# Designing an antibody Fv against NXNL2

The target is human nucleoredoxin-like protein 2 (NXNL2): MVDILGERHLVTCKGATVEAEAALQNKVVALYFAAARCAPSRDFTPLLCDFYTALVAEARRPAPFEVVFVSADGSSQEMLDFMRELHGAWLALPFHDPYRHELRKRYNVTAIPKLVIVKQNGEVITNKGRKQIRERGLACFQDWVEAADIFQNFSV

The starting Fv, numbered sequentially along each chain: VH: QVQLVQSGAEVKKPGSSVKVSCKASGGTFSSYGIHWVRQAPGQGLEWMGEIIPLFGTADYNQRFKGRVTITADESTSTAYMELSSLRSEDTAVYYCARDSEYYDYAFDIWGQGTLVTVSS VL: DIVMTQTPLSLSVTPGQPASISCRSSQSLLYSDGETYLHWYLQKPGQSPQLLIYEVSNRFSGVPDRFSGSGSGTDFTLKISRVEAEDVGVYYCMQSTEWPYTFGQGTKLEIK

Backbone model:
């Protein structure tokens, strides 16, 4: 369980609600701070989608990895449109959940896009997830999963 | 080339308020943190707070909570810092600065500074 | 708040000679991700601060290689291998590991 999300609910791009504990249990969690109107977010989101898809959605043995989008969009509709247009099949904090601001403060996020990789207890593995994906591609996930002390077979 | 251009110097009386502007030009505004740092005459630098314009909420150094308000207007690419209930010790140069993910929360671009003088 | 303490507060250097500025934090700046968010700025006379070194030892774009940073935990050092006239100003260290961001009190460098 990622302690920082407690008993909160997350949403899919279709608007379905899931419980954070059930969805995130025993996984490396990436907190993705971004917005549709941010050009650098639009440039990076497809790379993150490819990364996620290779590890989770199209993998023979899915990696223990999940993305939680923390939106800086101006409306719920902008957030959902962004998710449907460019995002992978990951999760988001509900647009109206004020915890979006608490997460930004907790992880000292002062610019977007930002990809913060965290352990189950909310401790940061790296706040340079975007840079590592650009430089190392899928290989960086092996370092993250080792830092999270999660042992699970997955295919890359 | 990104630049931060601030409003001009101001002279204020104790008890009044001042609002300093910081306009970004030549680059992206809304997705970067805009920070405010002040420097009293002959003194060092003091961080006041920041805003990411797209998030729309500001974070403050608790030493200024209640007196400082930081806002942003995306349509004009301008951030604002308003300091209320001014005292003589608020006389300082006020800087805006931008952080960057590539430089790990260091301030890579600074405005030219705005002198605010508080005197009766 | 993390207190940042610089020594010396003032430094007078003959051109061509080395200079060294120390910065000490009241608690470790090593974050749980293995990174240390300690930065150095130079404020030349009459100018805004400018970034010199980020993350302990990385030179910002355009900064000459005579500037170097080092350190870990709570103790950090900025070195100038050969001081030039253009290096005059006040040097500040800053931490951005946690809010509020805090600066050292500054070290004024002058040419003898």
């Amino acid at each position: 369980m990622v302690d920082i999300l407690g008993e909160r609910h997350l949403v899919t791009c279709k608007g379905a609600t899931v419980e954070a504990e059930a969805a995130l249990q025993n996984k490396v969690v990436a907190l993705y701070f971004a917005a549709a109107r941010c050009a650098p977010s639009r440039d990076f989101t497809p790379l993150l989608c490819d990364f996620y898809t290779a590890l989770v959605a199209e993998a023979r043995r899915p990696a223990p990895f999940e993305v939680v989008f923390v939106s800086a969009d101006g409306s719920s509709q902008e957030m959902l449109d962004f998710m449907r247009e460019l995002h992978g099949a990951w999760l988001a904090l509900p647009f109206h959940d004020p915890y979006r601001h608490e997460l930004r403060k907790r992880y000292n996020v002062t610019a977007i896009p930002k990809l913060v990789i965290v352990k189950q207890n909310g401790e940061v593995i790296t706040n340079k997830g975007r840079k590592q994906i650009r430089e190392r591609g899928l290989a960086c996930f092996q370092d993250w999963v080792e830092a999270a002390d999660i042992f699970q077979n997955f295919s890359v | 080339q990104v630049q931060l251009v601030q409003s001009g110097a101001e002279v204020k009386k104790p008890g009044s308020s001042v609002k300093v502007s910081c306009k970004a030009s030549g680059g992206t505004f809304s997705s970067y943190g805009i920070h405010w740092v002040r420097q009293a005459p002959g003194q060092g630098l003091e961080w006041m707070g920041e805003i990411i314009p797209l998030f729309g909420t500001a974070d403050y150094n608790q030493r200024f909570k209640g007196r400082v308000t930081i806002t942003a207007d995306e349509s004009t690419s301008t951030a604002y810092m308003e300091l209320s209930s001014l005292r003589s010790e608020d006389t300082a140069v006020y800087y805006c600065a931008r952080d960057s993910e590539y430089y790990d929360y260091a301030f890579d671009i600074w405005g030219q500074g705005t002198l605010v003088t508080v005197s009766s | 708040d993390i207190v940042m303490t610089q020594t010396p507060l003032s430094l007078s250097v003959t051109p061509g000679q080395p200079a060294s500025i120390s910065c000490r934090s009241s608690q470790s700046l090593l974050y749980s991700d293995g990174e240390t968010y300690l930065h150095w700025y130079l404020q030349k006379p009459g100018q805004s601060p400018q970034l010199l070194i980020y993350e302990v030892s990385n030179r910002f774009s355009g900064v000459p290689d005579r500037f170097s940073g080092s350190g870990s935990g709570t103790d950090f050092t900025l070195k100038i291998s050969r001081v030039e006239a253009e290096d005059v100003g006040v040097y500040y260290c800053m931490q951005s590991t946690e809010w509020p961001y805090t600066f050292g009190q500054g070290t004024k460098l002058e040419i003898k």

All structures and outcomes here are computed predictions, not measurements.

## CDR-H1, CDR-H2 and the VL loops

Does VH Gly33Tyr with VL Glu35Asp/Thr97Ser undermine the starting design?

Prediction: No, it fares equally poorly. Neither has a credible binding pose, so the start remains the baseline, the best design so far.

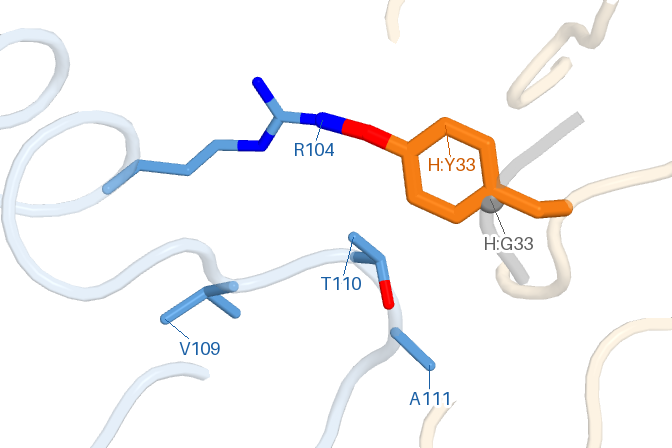
VH Gly33Tyr near target Arg104 and Thr110, with the old side chain gray, the new one orange and target residues blue. The close-ups each come from a single predicted structure, whose polar contacts are dashed; only those that persist from model to model count as bonds in the text.

Is binding gained or reduced with VH Ser30Asp/Gly33Ala/Leu54Trp?

Prediction: Gained, by a large computed margin. A defined pose appears, with VH Ala33 hydrogen-bonding backbone to backbone with target Thr110, a close approach that may suit a small side chain. VH Trp54 also bonds to that backbone and lies against target Ala72, Arg104 and Val109 through Ile112, while VH Asp30 meets target Arg37. The three share the credit and enter the baseline.

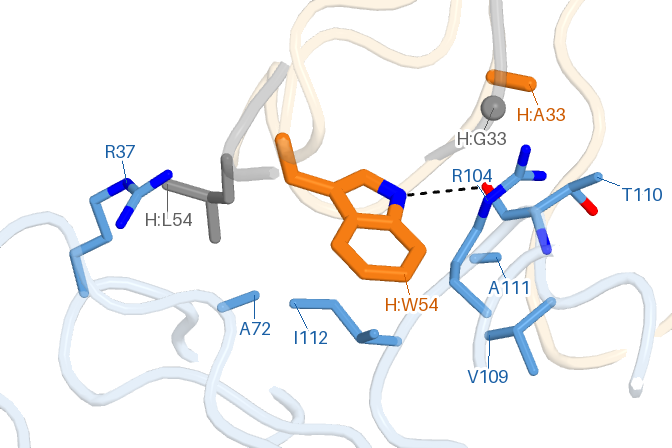
VH Gly33Ala/Leu54Trp with target Ala72, Thr110 and Ile112.

Does binding go down after VH Trp54Ile/Thr57Glu?

Prediction: Yes, modelled binding falls sharply, and no reliable pose remains. Losing the indole's broad surface and hydrogen bond may contribute, though neither substitution is tested alone. Both are discarded.

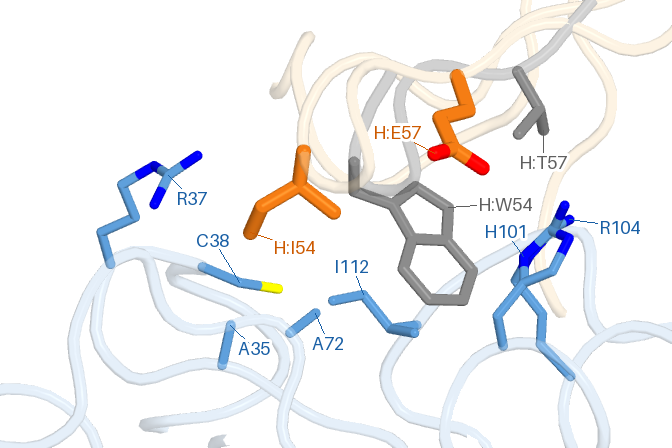
VH Trp54Ile/Thr57Glu with target Ala72, His101 and Arg104.

What does VH Asp30Ser/Trp54Ile do to complex formation?

Prediction: Complex formation is expected to be strongly disfavoured. The pose again becomes uncertain, suggesting that this baseline, which is kept, relies on VH Trp54.

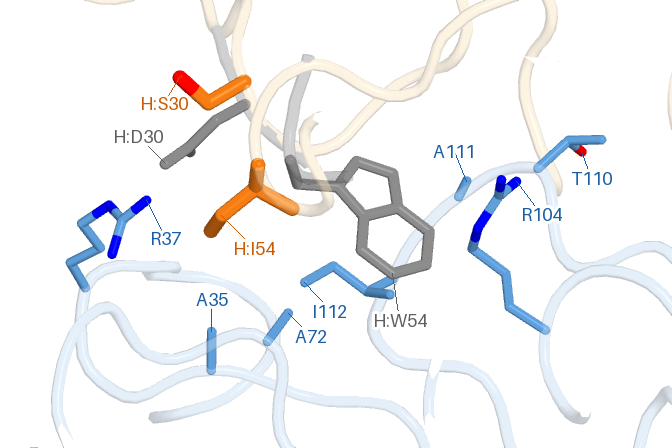
VH Asp30Ser/Trp54Ile with target Arg37, Ala72 and Ile112.

Which way does affinity move with VH Gly27Tyr/Asp30Ser/Trp54Ile/Phe55Tyr?

Prediction: Steeply upward in the model. VH Ile54 now fits a largely nonpolar patch of target Ala35, Arg37, Cys38, Ala72 and Ile112. The ring at VH 55 leaves target His101 for Ala72 and Ile112, keeping Arg104. VH Thr28 gains target Cys38 and Pro40, and VH Tyr32 gains target Ala111.

Only the two new tyrosines separate this candidate from the last, so one or both make the difference. VH Tyr27 has no lasting target contact and might shape the loop. All four substitutions carry forward.

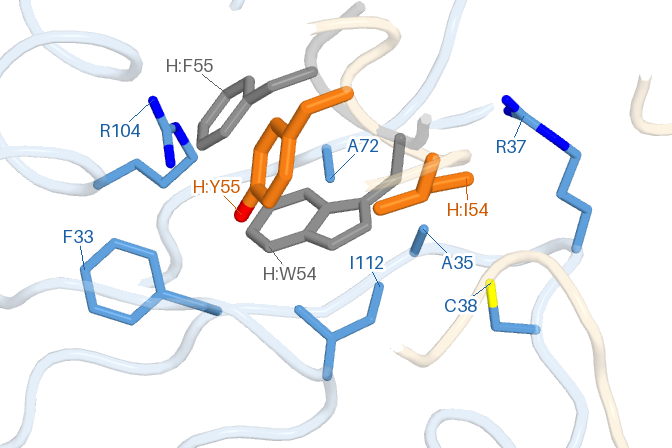
VH Trp54Ile/Phe55Tyr with target Ala35, Cys38, Ala72 and Ile112.

## CDR-H3 and its neighbouring loops

Does VH Ser30Asp/Tyr55Phe/Tyr105Trp undermine what the baseline does well?

Prediction: No, it keeps pace without replacing it. VH Asp30 forms a salt bridge with target Arg37. VH Trp105 keeps the tyrosine's hold on target Asn108 and Thr110, but trades a hydrogen bond to Lys114 for contact with Asn127. Gains and losses may cancel.

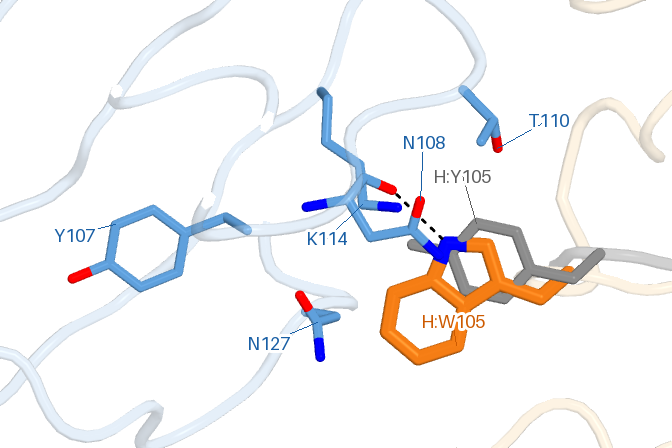
VH Tyr105Trp with target Asn108, Lys114 and Asn127.

Is binding gained or reduced with VH Tyr27Gly/Tyr105Trp?

Prediction: Slightly reduced in the model, so the baseline stays. VH Trp105 adds a hydrogen bond to target Thr110, but VH Thr28 loses target Cys38. Glycine may loosen CDR-H1, although its effect is not isolated.

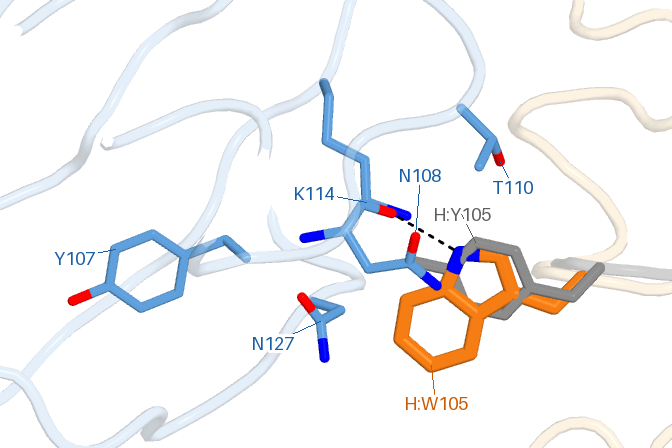
VH Tyr105Trp with target Asn108 and Thr110.

How does VH Tyr55Phe/Tyr105Trp affect complex formation?

Prediction: It is expected to be essentially unaffected. VH Phe55 covers the same target residues as tyrosine, suggesting that the hydroxyl is dispensable here. VL Tyr37 shifts its hydrogen bond from target Asn127 to Lys128. The baseline stands.

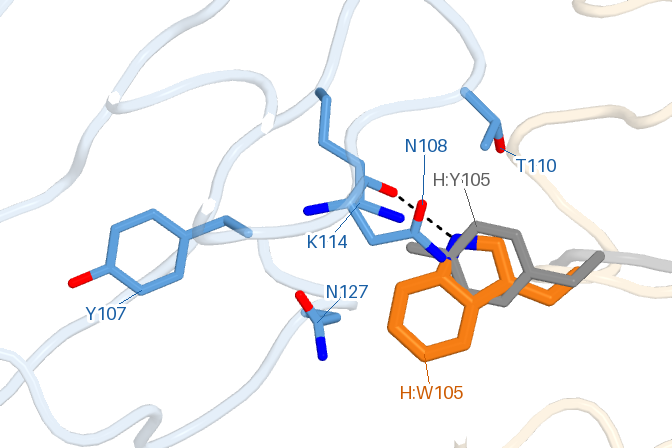
VH Tyr105Trp with target Asn108, Thr110 and Asn127.

Which way does affinity move with VH Tyr55Phe/Tyr105Trp and VL Thr97Ile?

Prediction: Computed affinity stays put, as does the baseline. The only addition to the previous candidate is at VL 97, where neither threonine nor isoleucine steadily engages the target.

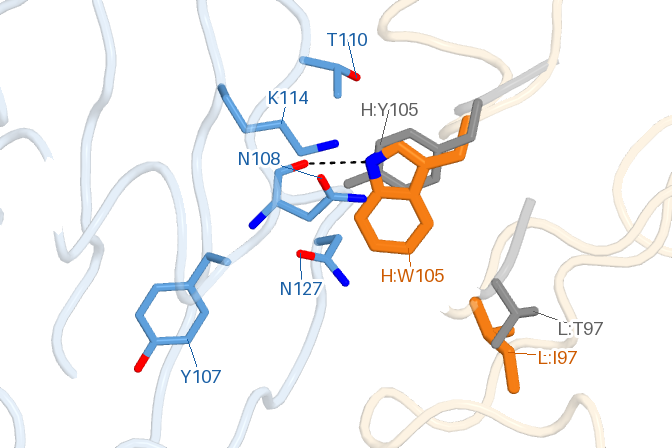
VH Tyr105Trp and VL Thr97Ile, shown with target Asn108 and Thr110.

Does binding go down after VH Ser30Val/Ser31Val/Tyr102Asn and VL Tyr101Thr?

Prediction: Yes, modelled binding drops greatly. VH Val31 preserves a backbone bond with target Ile112, but VH Ile54 loses target Ala35 and Cys38, perhaps because the branched valines disturb the neighbouring fit. VH 102 also gives up target Lys131, and VL 101 its faint contact with target Asn108. None is kept.

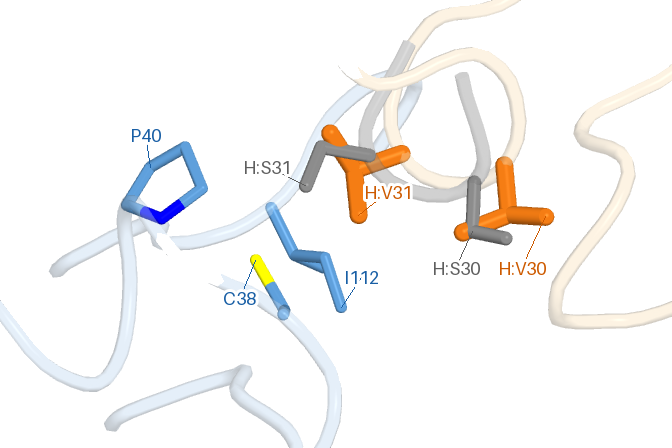
VH Ser30Val/Ser31Val with target Cys38, Pro40 and Ile112.

What does VH Tyr55Phe/Tyr102Glu/Tyr103Gly/Tyr105Trp do to complex formation?

Prediction: Complex formation is expected to be favoured, and all four join the baseline. VH Tyr55Phe/Tyr105Trp was neutral, which points to VH Glu102 and Gly103, though neither holds the target steadily. They may let CDR-H3 settle differently, or suit the site's positive charge. Elsewhere, VH Asp59 pairs with target Arg104 and VL Trp99 meets target Asn108, while VH Glu101 loses its salt bridge to target Arg130.

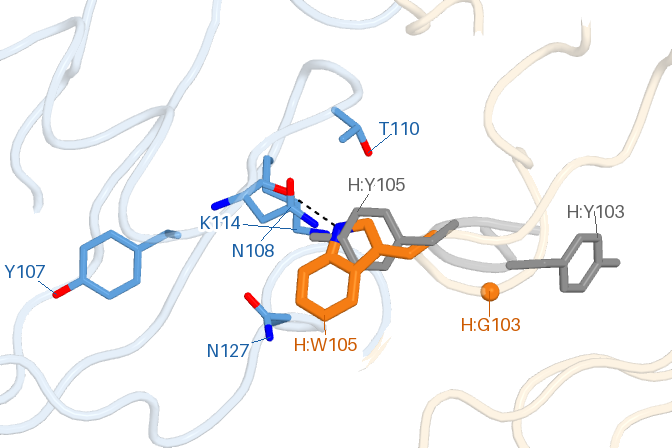
VH Tyr103Gly/Tyr105Trp with target Asn108, Thr110 and Lys114.

## Around target Arg104, Lys114 and Lys128

Which way does affinity move with VH Ile54Gln/Asp104Trp and VL Ser32Trp/Glu55Asp/Trp99Asp?

Prediction: Far downward in the model, leaving no dependable pose. The substitutions make VH 54 polar, remove the VH Asp104 charge that paired with target Lys114 and Lys128, and shorten VL Glu55, another partner of Lys128. The VL Trp99 ring goes too. Any of these could matter, and all are dropped.

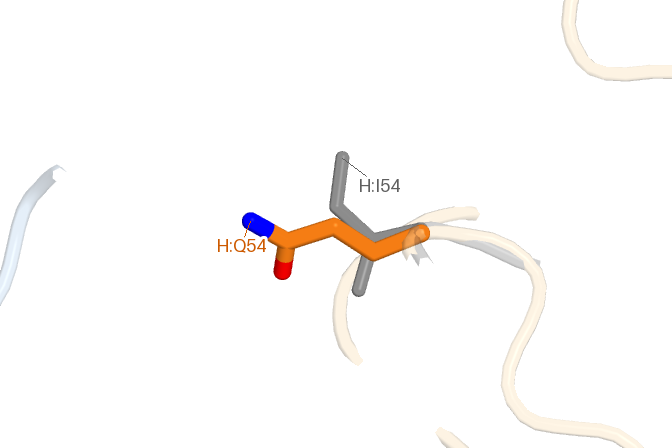
VH Ile54Gln, with the old binder laid onto the new pose and no target residue close enough to draw.

Does VH Thr28Asp/Phe55Trp/Thr57Glu/Ser100Thr with VL Glu98Gln undermine the baseline?

Prediction: No, it builds on it. VH Glu57 forms a salt bridge with target Arg104, which threonine only grazed, and a hydrogen bond with His101. VH Trp55 leaves target Ile112 but reaches Phe33, Ser71, Arg100 and His101. VH Asp28 bonds to the backbone of target Ala39, and target Lys114 switches from VH Asp104 to the CDR-H3 backbone. All five carry forward, their individual shares unresolved.

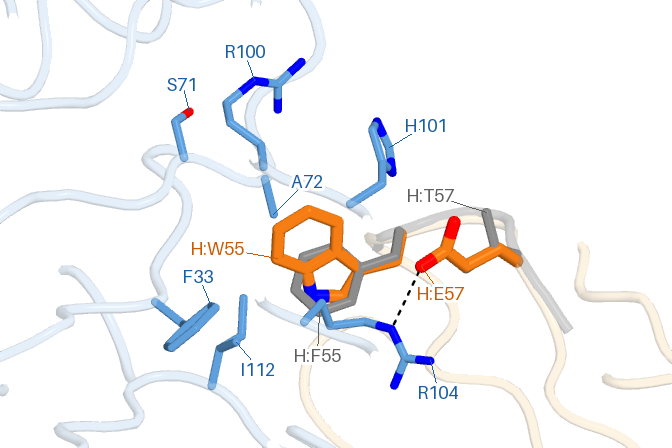
VH Phe55Trp/Thr57Glu with target Phe33, His101 and Arg104.

Is binding gained or reduced with VH Thr100Ser and VL Thr97Tyr?

Prediction: Neither; expected binding is about the same. Target Lys114 returns from the CDR-H3 backbone to VH Asp104, apparently an even exchange, and VL Tyr97 finds no steady partner. The baseline holds.

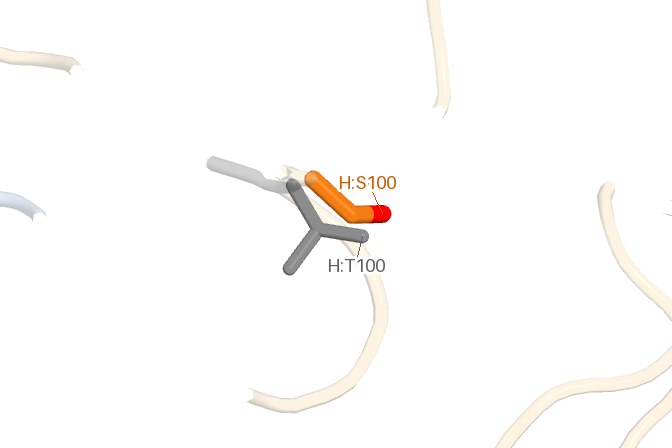
VH Thr100Ser, with no target residue close enough to draw.

Does binding go down after VH Trp55Tyr?

Prediction: No, modelled binding stays level. Tyrosine retains only target Ala72 and Arg104, so the indole's wider reach seems to add little. Tryptophan remains in the baseline.

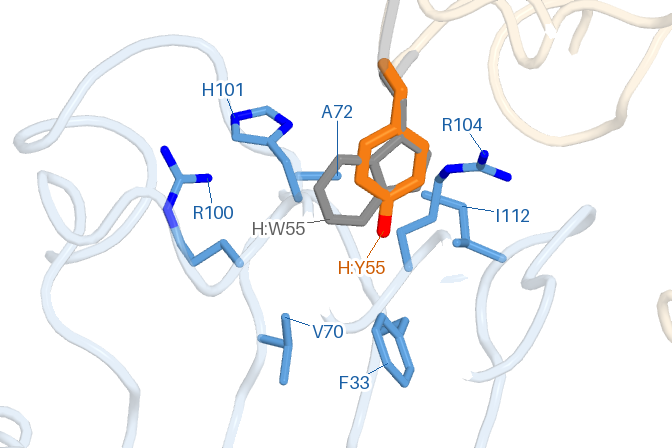
VH Trp55Tyr with target Phe33, Ala72 and Arg104.

## The VL loops and CDR-H3

How does VL Gln98His affect complex formation?

Prediction: No clear effect is expected. Neither side chain has a persistent target contact, and VL Trp99 loses target Asn108 at no evident cost. Glutamine is retained.

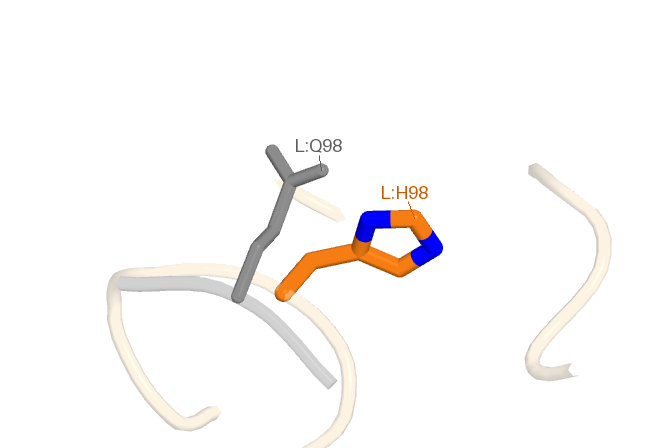
VL Gln98His, with no target residue within drawing range.

Which way does affinity move with VH Thr100Ser and VL His39Tyr?

Prediction: Computed affinity hardly moves, and the baseline stays. Neither new residue steadily touches the target. As in the earlier VH Thr100Ser candidate, target Lys114 exchanges its bonds to the CDR-H3 backbone for a salt bridge with VH Asp104.

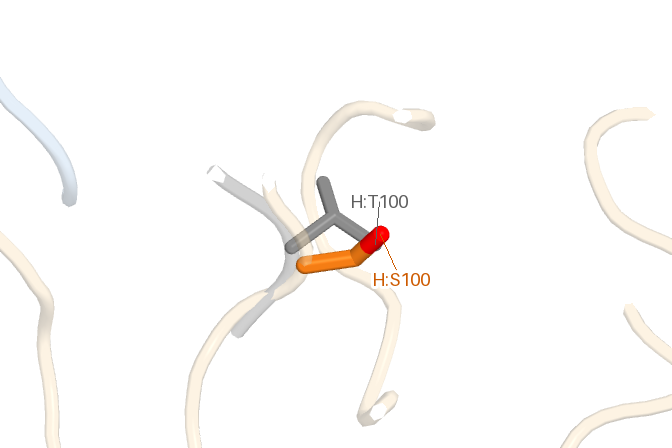
VH Thr100Ser, with no target residue near enough to show.

## The whole interface

The best design ranks far above the start and has a confidently predicted interface. It carries VH Gly27Tyr/Thr28Asp/Gly33Ala/Leu54Ile/Phe55Trp/Thr57Glu/Ser100Thr/Tyr102Glu/Tyr103Gly/Tyr105Trp and VL Glu98Gln.

Its sequence: VH: QVQLVQSGAEVKKPGSSVKVSCKASGYDFSSYAIHWVRQAPGQGLEWMGEIIPIWGEADYNQRFKGRVTITADESTSTAYMELSSLRSEDTAVYYCARDTEEGDWAFDIWGQGTLVTVSS VL: DIVMTQTPLSLSVTPGQPASISCRSSQSLLYSDGETYLHWYLQKPGQSPQLLIYEVSNRFSGVPDRFSGSGSGTDFTLKISRVEAEDVGVYYCMQSTQWPYTFGQGTKLEIK

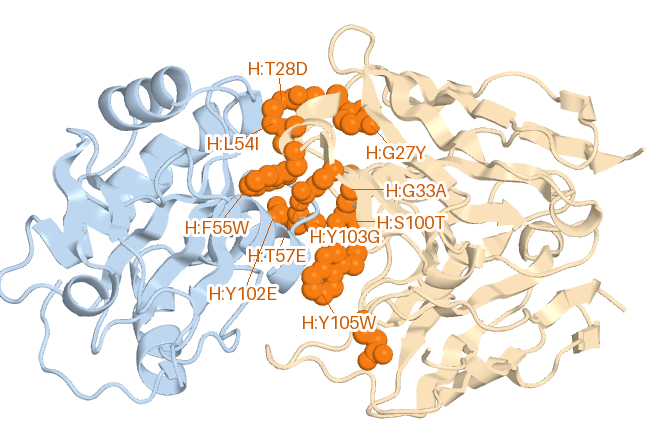
The final complex, with the target pale blue, the binder pale orange and side chains that differ from the start as orange spheres.

The predictions favour an interface led by VH. Small VH Ser31 and Ala33 make backbone bonds with target Ile112 and Thr110. VH 54 suits a hydrophobic side chain, though isoleucine succeeds only alongside other substitutions. VH 55 suits an aromatic ring against target Ala72 and Arg104, and VH 105 another against target Asn108 and Thr110, with the exact ring mattering little.

Around this core, the favoured design answers positive charge with acids: VH Glu57 and Asp59 face target Arg104, VH Glu74 faces target Arg37, and VH Asp104 and VL Glu55 face target Lys128. VL 97 and 98 tolerate the changes tried.

Judging from combined substitutions, the predictions discourage paired valines at VH 30 and 31, a polar residue at VH 54, and removing or shortening the acids that meet the target's lysines.